Fitting an antibody to a streptococcal AraC-type domain

A glutamate, with a negative charge on its side chain and hydrogen-bonding groups along its backbone, sits on a strand of our target, an AraC-type arabinose-binding/dimerisation domain-containing protein from Streptococcus.

The target sequence is: MLADLLELVRYHDDQIASRSLHQSLGFKQSVVLYAMYQGETISNESSPEGKLLLVLEGRLLVSLTDQTHDVKAGGLISISAHQSYHLEAVTNCKYLQIEMV

The starting antibody Fv is: VH: QVQLVQSGAEVKKPGASVKVSCKGSGYSLTKSYIHWVRQAPGQRLEWIGEIDAKDGKPKYNQKFKGRVTLTVDISASTAYMELSSLRSEDTAVYYCARKRNRRSIFYALKIWGQGTLVTVSS VL: DVVMTQSPLSLPVTPGEPASISCRSSQSLLYIAGINLLNWYLQKPGQSPQLLIYGASNRASGVPDRFSGSGSGTDFTLKISRVEAEDVGVYYCMQTRHSPPTFGQGTKVEIK

Structure prediction before any mutation:
């Protein structure tokens, strides 16, 4: 069991920090906890797997094809396999990214 | 630490050109846009243009079209602004600034150079 | 070009009291997802501008929480809940919704 996910990663000025959790949870699929400093972005990537993003604190702007969502703490959004996306931390933001089969 | 350090003050005569440098440290220049902003004495800030350091493509405020040239030298981590056909009203402090993030929709200028005073006098 | 109009242009304040600065845009700054592309800067005497607020209401890192931004569309406000001596300088709003980006005239905040 992993307690207090917010304490497992820290914000760093002008950086994105991450921590992979799949081994601790016993999964083959990627489970990654991110801490994105305000204004940081993740460039559009095409991934063969779909994924879930669960925002734990802060606000994450998620741009998909022709839609953009301001996802707040407690918000959950899915990204389909092979779908292009862009993420921007509107504030300092922590979120959990879970790979789907 | 991310910093932008600009070249020193310049005194020029009308009709001359000036080239201001902006050296970046603590980050890769190719991960940013470099913006140029000026402030004439007692006047508001004025956006001159921006340059994508990755591909060298500039974008200019049409007010300065034909007189301003923005360039980058990636190997020197330095951006340049050249303003030609100087007039007395071009007397101002010229700033370079880093956009918040290359792809951010907010376009917030987070890191600023210290400014370069350009004085144009006859 | 989009005209940004600030009010007041001069704001003498007593330390410890609130201050409020208005910024009005000649065109809407509303963008996607309910975001407004309006930033606030402070230029302290003899210094470069420093970012205070981005996206109308988000404080930049290191900015004290006595600064807050609000507004939408064409009307925006910067508030300082309790002015301190270090807050003196000229405050600028900047729109980035429309090309070229443009700034307000500035509001000079000074201790009276």

HC and LC mark the antibody's heavy and light chains, each numbered sequentially. Nothing here is measured in a lab: structures and outcomes alike are computed. Each trial changes the best design so far, called the reference, and is compared with it.

Before you order HC R103Y with LC A60L, do they hurt binding? Yes, predicted binding suffers. CDR-H3 trades a positive charge for an aromatic ring, and CDR-L2 gains hydrophobic bulk. Neither the start nor this variant can be placed reliably on the target, so contacts offer no explanation.

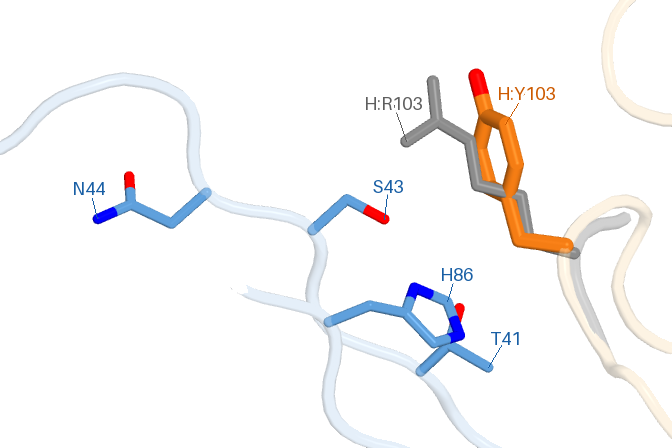
HC R103Y near target T41, S43 and H86, with the old side chain gray, the new one orange and target residues blue. Here and below, any dashes link polar atoms that lie close in one sampled model; the text follows the consensus of the predictions, so the two can differ.

How would HC N101Y with HC K110N alter engagement with the target? They weaken the modelled engagement. CDR-H3 gains a ring and loses a charge, but its placement remains uncertain, and we cannot tell which change costs more.

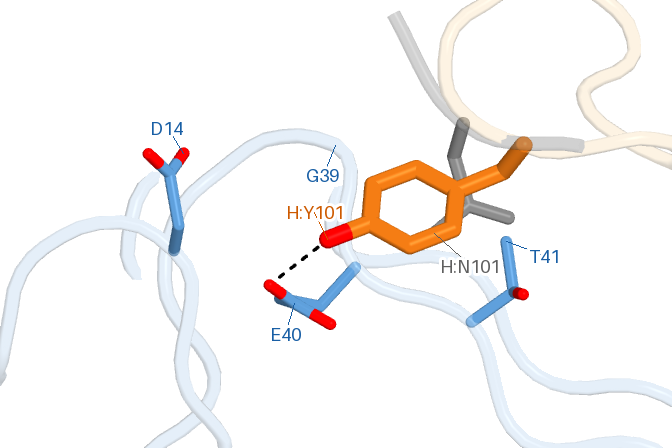
HC N101Y near target G39, E40 and T41.

Is binding diminished by HC S104F with LC Y54N, N58V and S61A? Yes, it is predicted to be. Polar side chains in CDR-H3 and CDR-L2 become nonpolar, and the LC framework loses a ring. No dependable structure shows which of these matters.

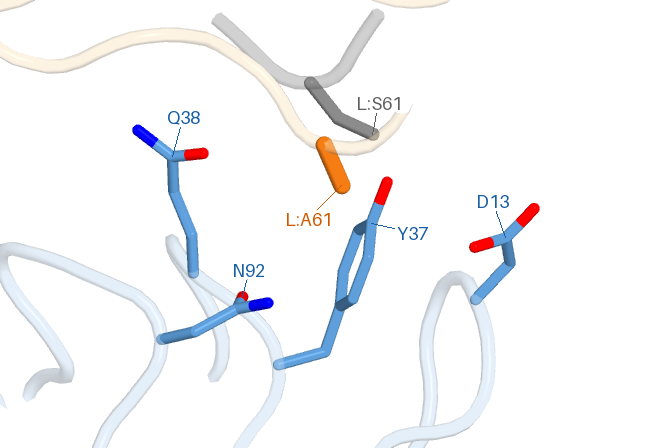
LC S61A near target Y37 and Q38.

Does HC K110R make a better, worse or equivalent binder? An equivalent one, roughly, by prediction. Arginine keeps this CDR-H3 position positive, and the docking is still unresolved. The start remains the reference.

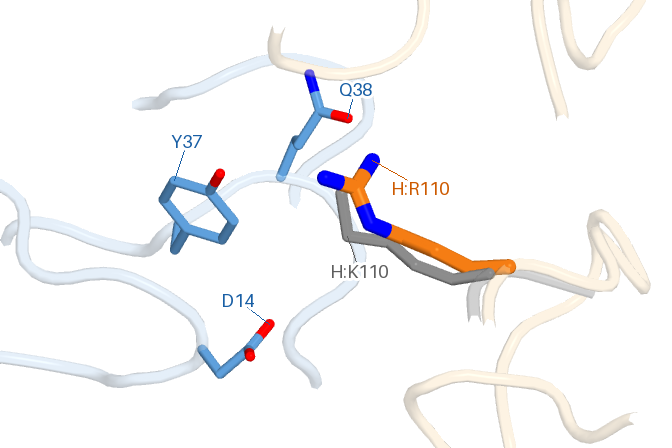
HC K110R near target D14, Y37 and Q38.

Should you expect HC S104Y to boost binding? No, expect a decline. Because the change comes alone, we can infer that a large ring suits this CDR-H3 position poorly, though there are no trustworthy contacts to show why.

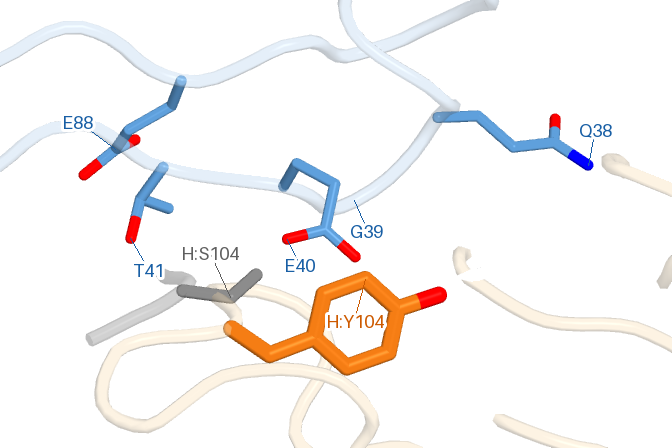
HC S104Y near target E40, T41 and E88.

If you order HC R103L, S104V and I105W with LC A60Y, will binding suffer? Yes, in the prediction it does. The middle of CDR-H3 turns greasier and CDR-L2 gains a ring, yet the added hydrophobic surface does not settle the antibody on the target.

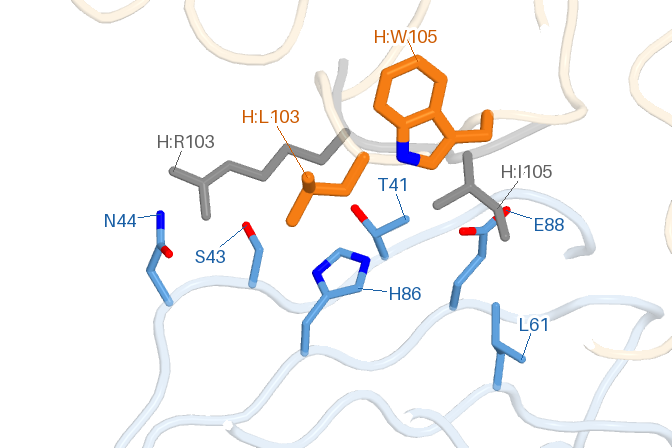
HC I105W and R103L near target S43, L61, H86 and E88.

What do HC R100W and N101Q do to engagement? They leave the computed engagement about the same. CDR-H3 swaps a charge for an indole and lengthens an amide. With the complex still ill defined, this tolerance says little about either position, and neither change is kept.

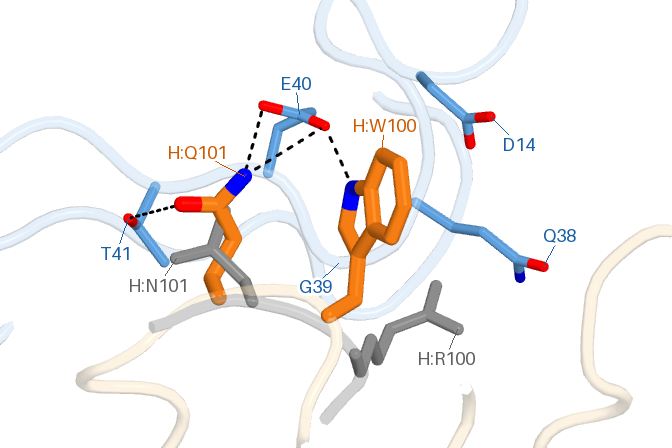
HC R100W and N101Q near target D14, E40 and T41.

Is binding diminished in the variant with HC Y107Q and LC A33V? No, predicted binding is enhanced, and this becomes the reference. The antibody now has a credible position on the target. Yet HC Q107 in CDR-H3 makes no consistent contact, and LC V33 in CDR-L1 only grazes target D70. Removing the tyrosine may let the loop settle, but these contacts do not explain the gain or credit either change.

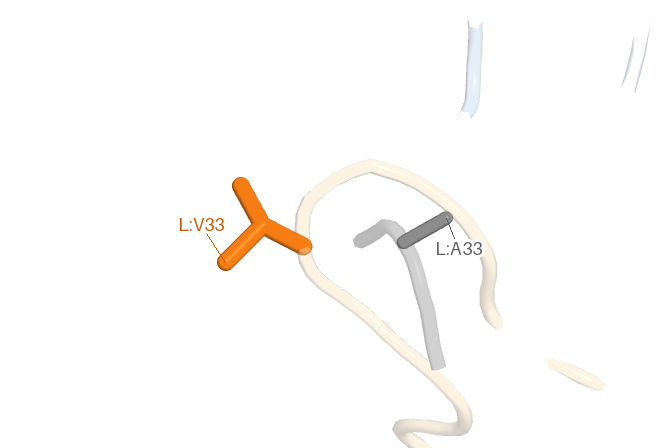
LC A33V, with the old binder laid onto the new pose and no target residue close enough to draw.

Is the binder better, worse or equivalent with HC R103A and F106D? Far worse, by prediction, and it loses its defined position. In the reference, HC R103 hydrogen-bonds to target S43 and rests against target H86, while HC F106 covers target E88, our opening glutamate, and V90. Alanine lacks arginine's reach, and aspartate would put a negative charge beside that glutamate. Either could be responsible.

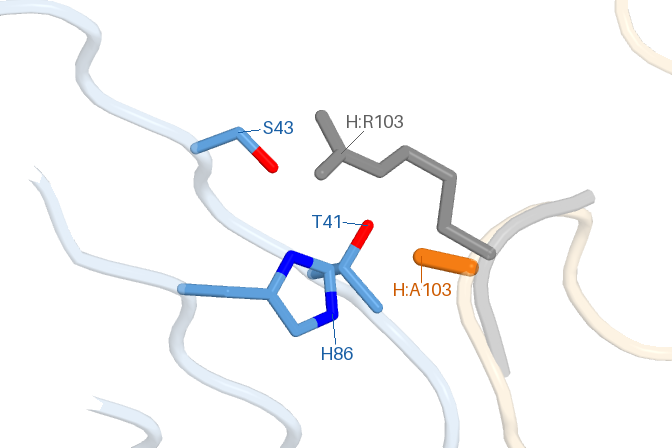
HC R103A, laid onto the earlier design's pose, near target T41, S43 and H86.

Should you expect a boost from LC Y31T with LC V33H? No, expect a steep decline. LC Y31 and V33 only brush target T68 and D70, respectively, yet replacing them leaves the docking uncertain. Such light contacts hardly explain the loss; perhaps these residues help shape CDR-L1.

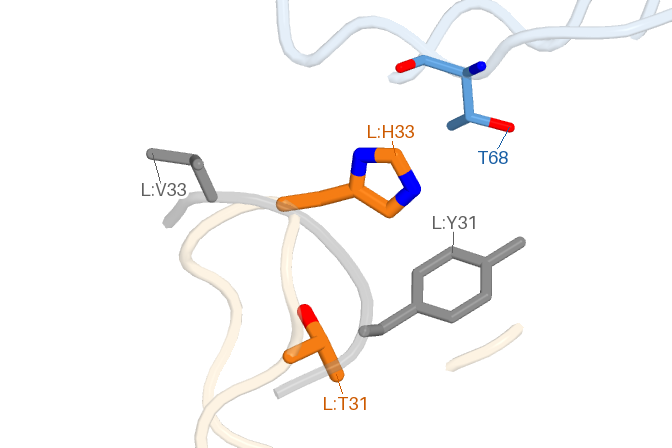
LC V33H and Y31T near target T68.

Before HC N101I, R103P and S104D go on the order sheet with LC Y54R, do they hurt binding? Yes, predicted binding suffers badly, and no reliable arrangement remains. In the reference, HC N101, R103 and S104 hydrogen-bond to target T41, S43 and E88, respectively, while LC Y54 bonds to target Q38 and the backbone of target V90. Isoleucine and proline side chains cannot make such bonds, aspartate may repel the glutamate, and arginine lacks tyrosine's shape, so there are several suspects.

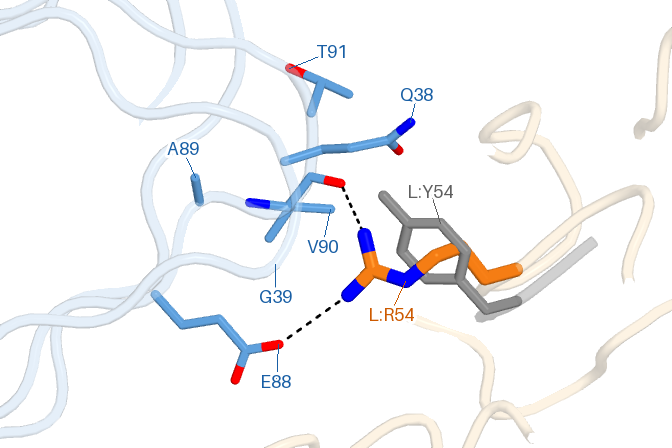
LC Y54R near target Q38, V90 and T91.

How would HC R103K and I105V with LC G34S and Y54E affect engagement? They weaken it in the model, and the placement becomes doubtful. HC I105 lies against target L61, which the shorter valine may reach less well. LC G34 hydrogen-bonds through its backbone to target R59, possibly in a shape that favors glycine. Lysine also lacks arginine's flat bonding group, and glutamate removes the LC Y54 ring. None of these effects is isolated.

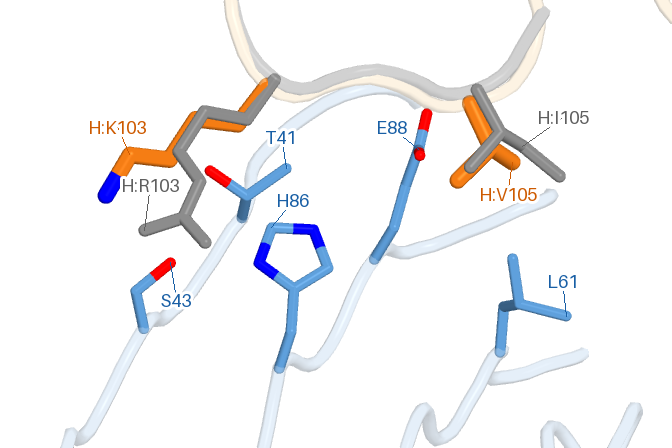
HC R103K and I105V near target S43, L61, H86 and E88.

Is binding diminished by HC F106L? No, it is predicted to improve, and the change joins the reference. Leucine keeps the packing against target E88 and V90, and its backbone now hydrogen-bonds to target E88. HC Q107 gains contact with target G39, LC I32 meets target D70, and LC I35 shifts from target L61 to V90. A smaller side chain that is still hydrophobic seems to let both loops seat better.

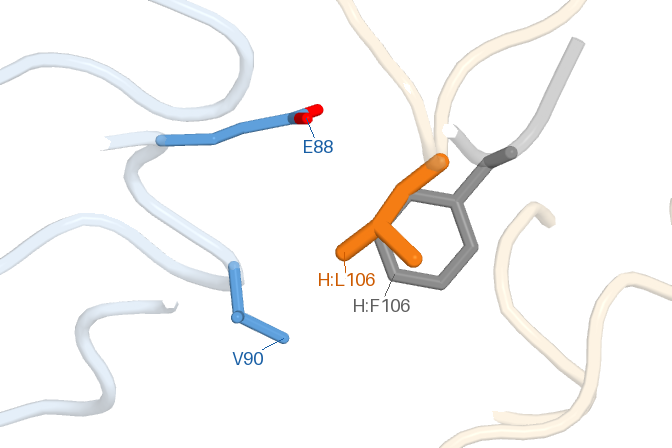
HC F106L near target E88 and V90.

Do HC S104G, A108Q and K110R with LC A60F give a better, worse or equivalent binder? A better predicted binder, and all four carry forward. HC R110 forms a salt bridge with target D14, where lysine had no lasting contact. That change was neutral alone, so it may need an already seated loop, or the gain may lie elsewhere. HC G104 gives up serine's hydrogen bond to target E88 and only skims target T41 and E88, perhaps in exchange for flexibility. HC N101 moves a hydrogen bond from target T41 to the backbone of target G39. Like the alanines they replace, HC Q108 has no regular partner and LC F60 merely grazes target Q38.

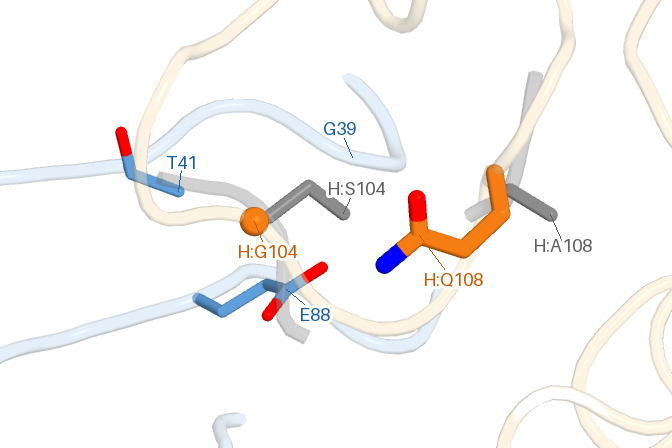
HC S104G and A108Q near target G39, T41 and E88.

Should you expect HC A53P with LC L30V to boost binding? Yes, a boost is predicted, and the pair enters the reference. Neither position, in CDR-H2 and CDR-L1 respectively, holds a contact with the target before or after. Proline and valine both restrict the backbone and might steady their loops, but the contacts leave this gain unexplained.

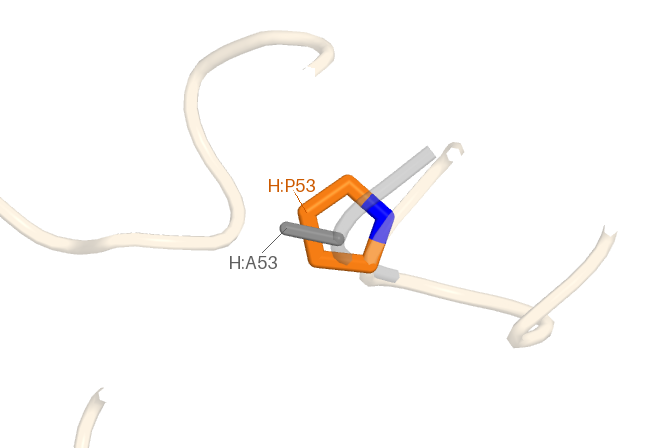
HC A53P, with no target residue close enough to draw.

Before you order LC N58K, does it hurt binding? Yes, predicted binding falls sharply, so the reference stands. The CDR-L2 asparagine sits lightly by target R59, V90 and T91. Lysine presses against target Q38 and bonds to the backbone of target V90, while LC V33 and Y54 gain hydrogen bonds. However, HC Q107 loses its bond to target Q38, and LC I32 leaves target T68 and H69. The longer, charged side chain may disturb neighbors whose contacts are worth more than those it adds.

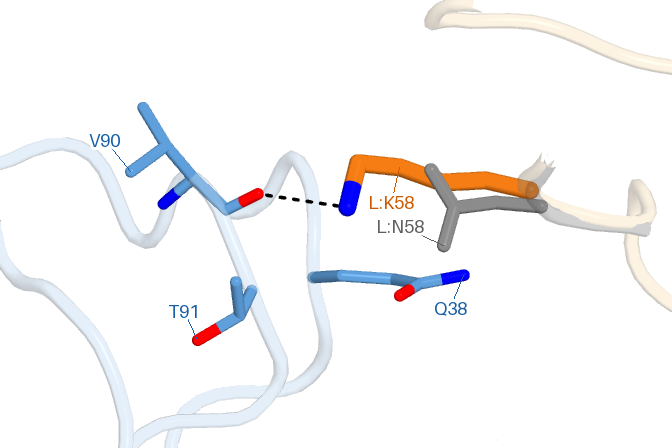
LC N58K near target Q38, V90 and T91, with the old binder laid onto the new pose.

The best design therefore carries HC A53P, S104G, F106L, Y107Q, A108Q and K110R, with LC L30V, A33V and A60F. It is predicted to bind far better than the start, through a confidently modelled interface.

Its sequence is: VH: QVQLVQSGAEVKKPGASVKVSCKGSGYSLTKSYIHWVRQAPGQRLEWIGEIDPKDGKPKYNQKFKGRVTLTVDISASTAYMELSSLRSEDTAVYYCARKRNRRGILQQLRIWGQGTLVTVSS VL: DVVMTQSPLSLPVTPGEPASISCRSSQSLVYIVGINLLNWYLQKPGQSPQLLIYGASNRFSGVPDRFSGSGSGTDFTLKISRVEAEDVGVYYCMQTRHSPPTFGQGTKVEIK

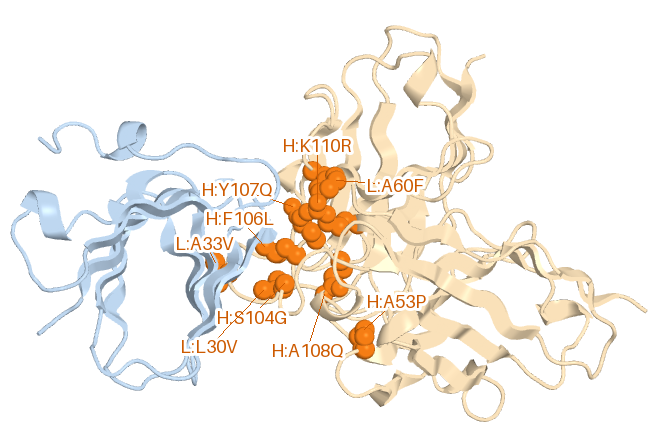
The whole final complex, with the target pale blue, the binder pale orange and side chains that differ from the start as orange spheres.

The predictions favor a CDR-H3 that meets acidic residues with arginines: HC R100 pairs with target E40, and HC R110 with target D14. Amides at HC N101 and Q107 hydrogen-bond to target E40 and Q38, while HC R103 lies along target H86. Aliphatic side chains at HC I105 and L106 cover target L61 and V90, and their backbones bond to target E88.

On the light chain, the favored design sets LC I32 against target T68, H69 and D70, and LC I35 against target D70 and V90. The backbones of LC G34 and LC R59 bond to target R59 and Q38, respectively. LC Y54 offers its ring to target Q38 and a hydrogen bond to the backbone of target V90, and the small, polar LC S61 bonds to target Y37. Most of these preferences are read from the modelled interface and are not tested singly.

The predictions argue most directly against tyrosine at HC 104 and lysine at LC 58, and prefer leucine to phenylalanine at HC 106. With less certainty, because the changes come in groups, they discourage placing acids near target E88 or replacing HC R103, LC Y31 or LC Y54.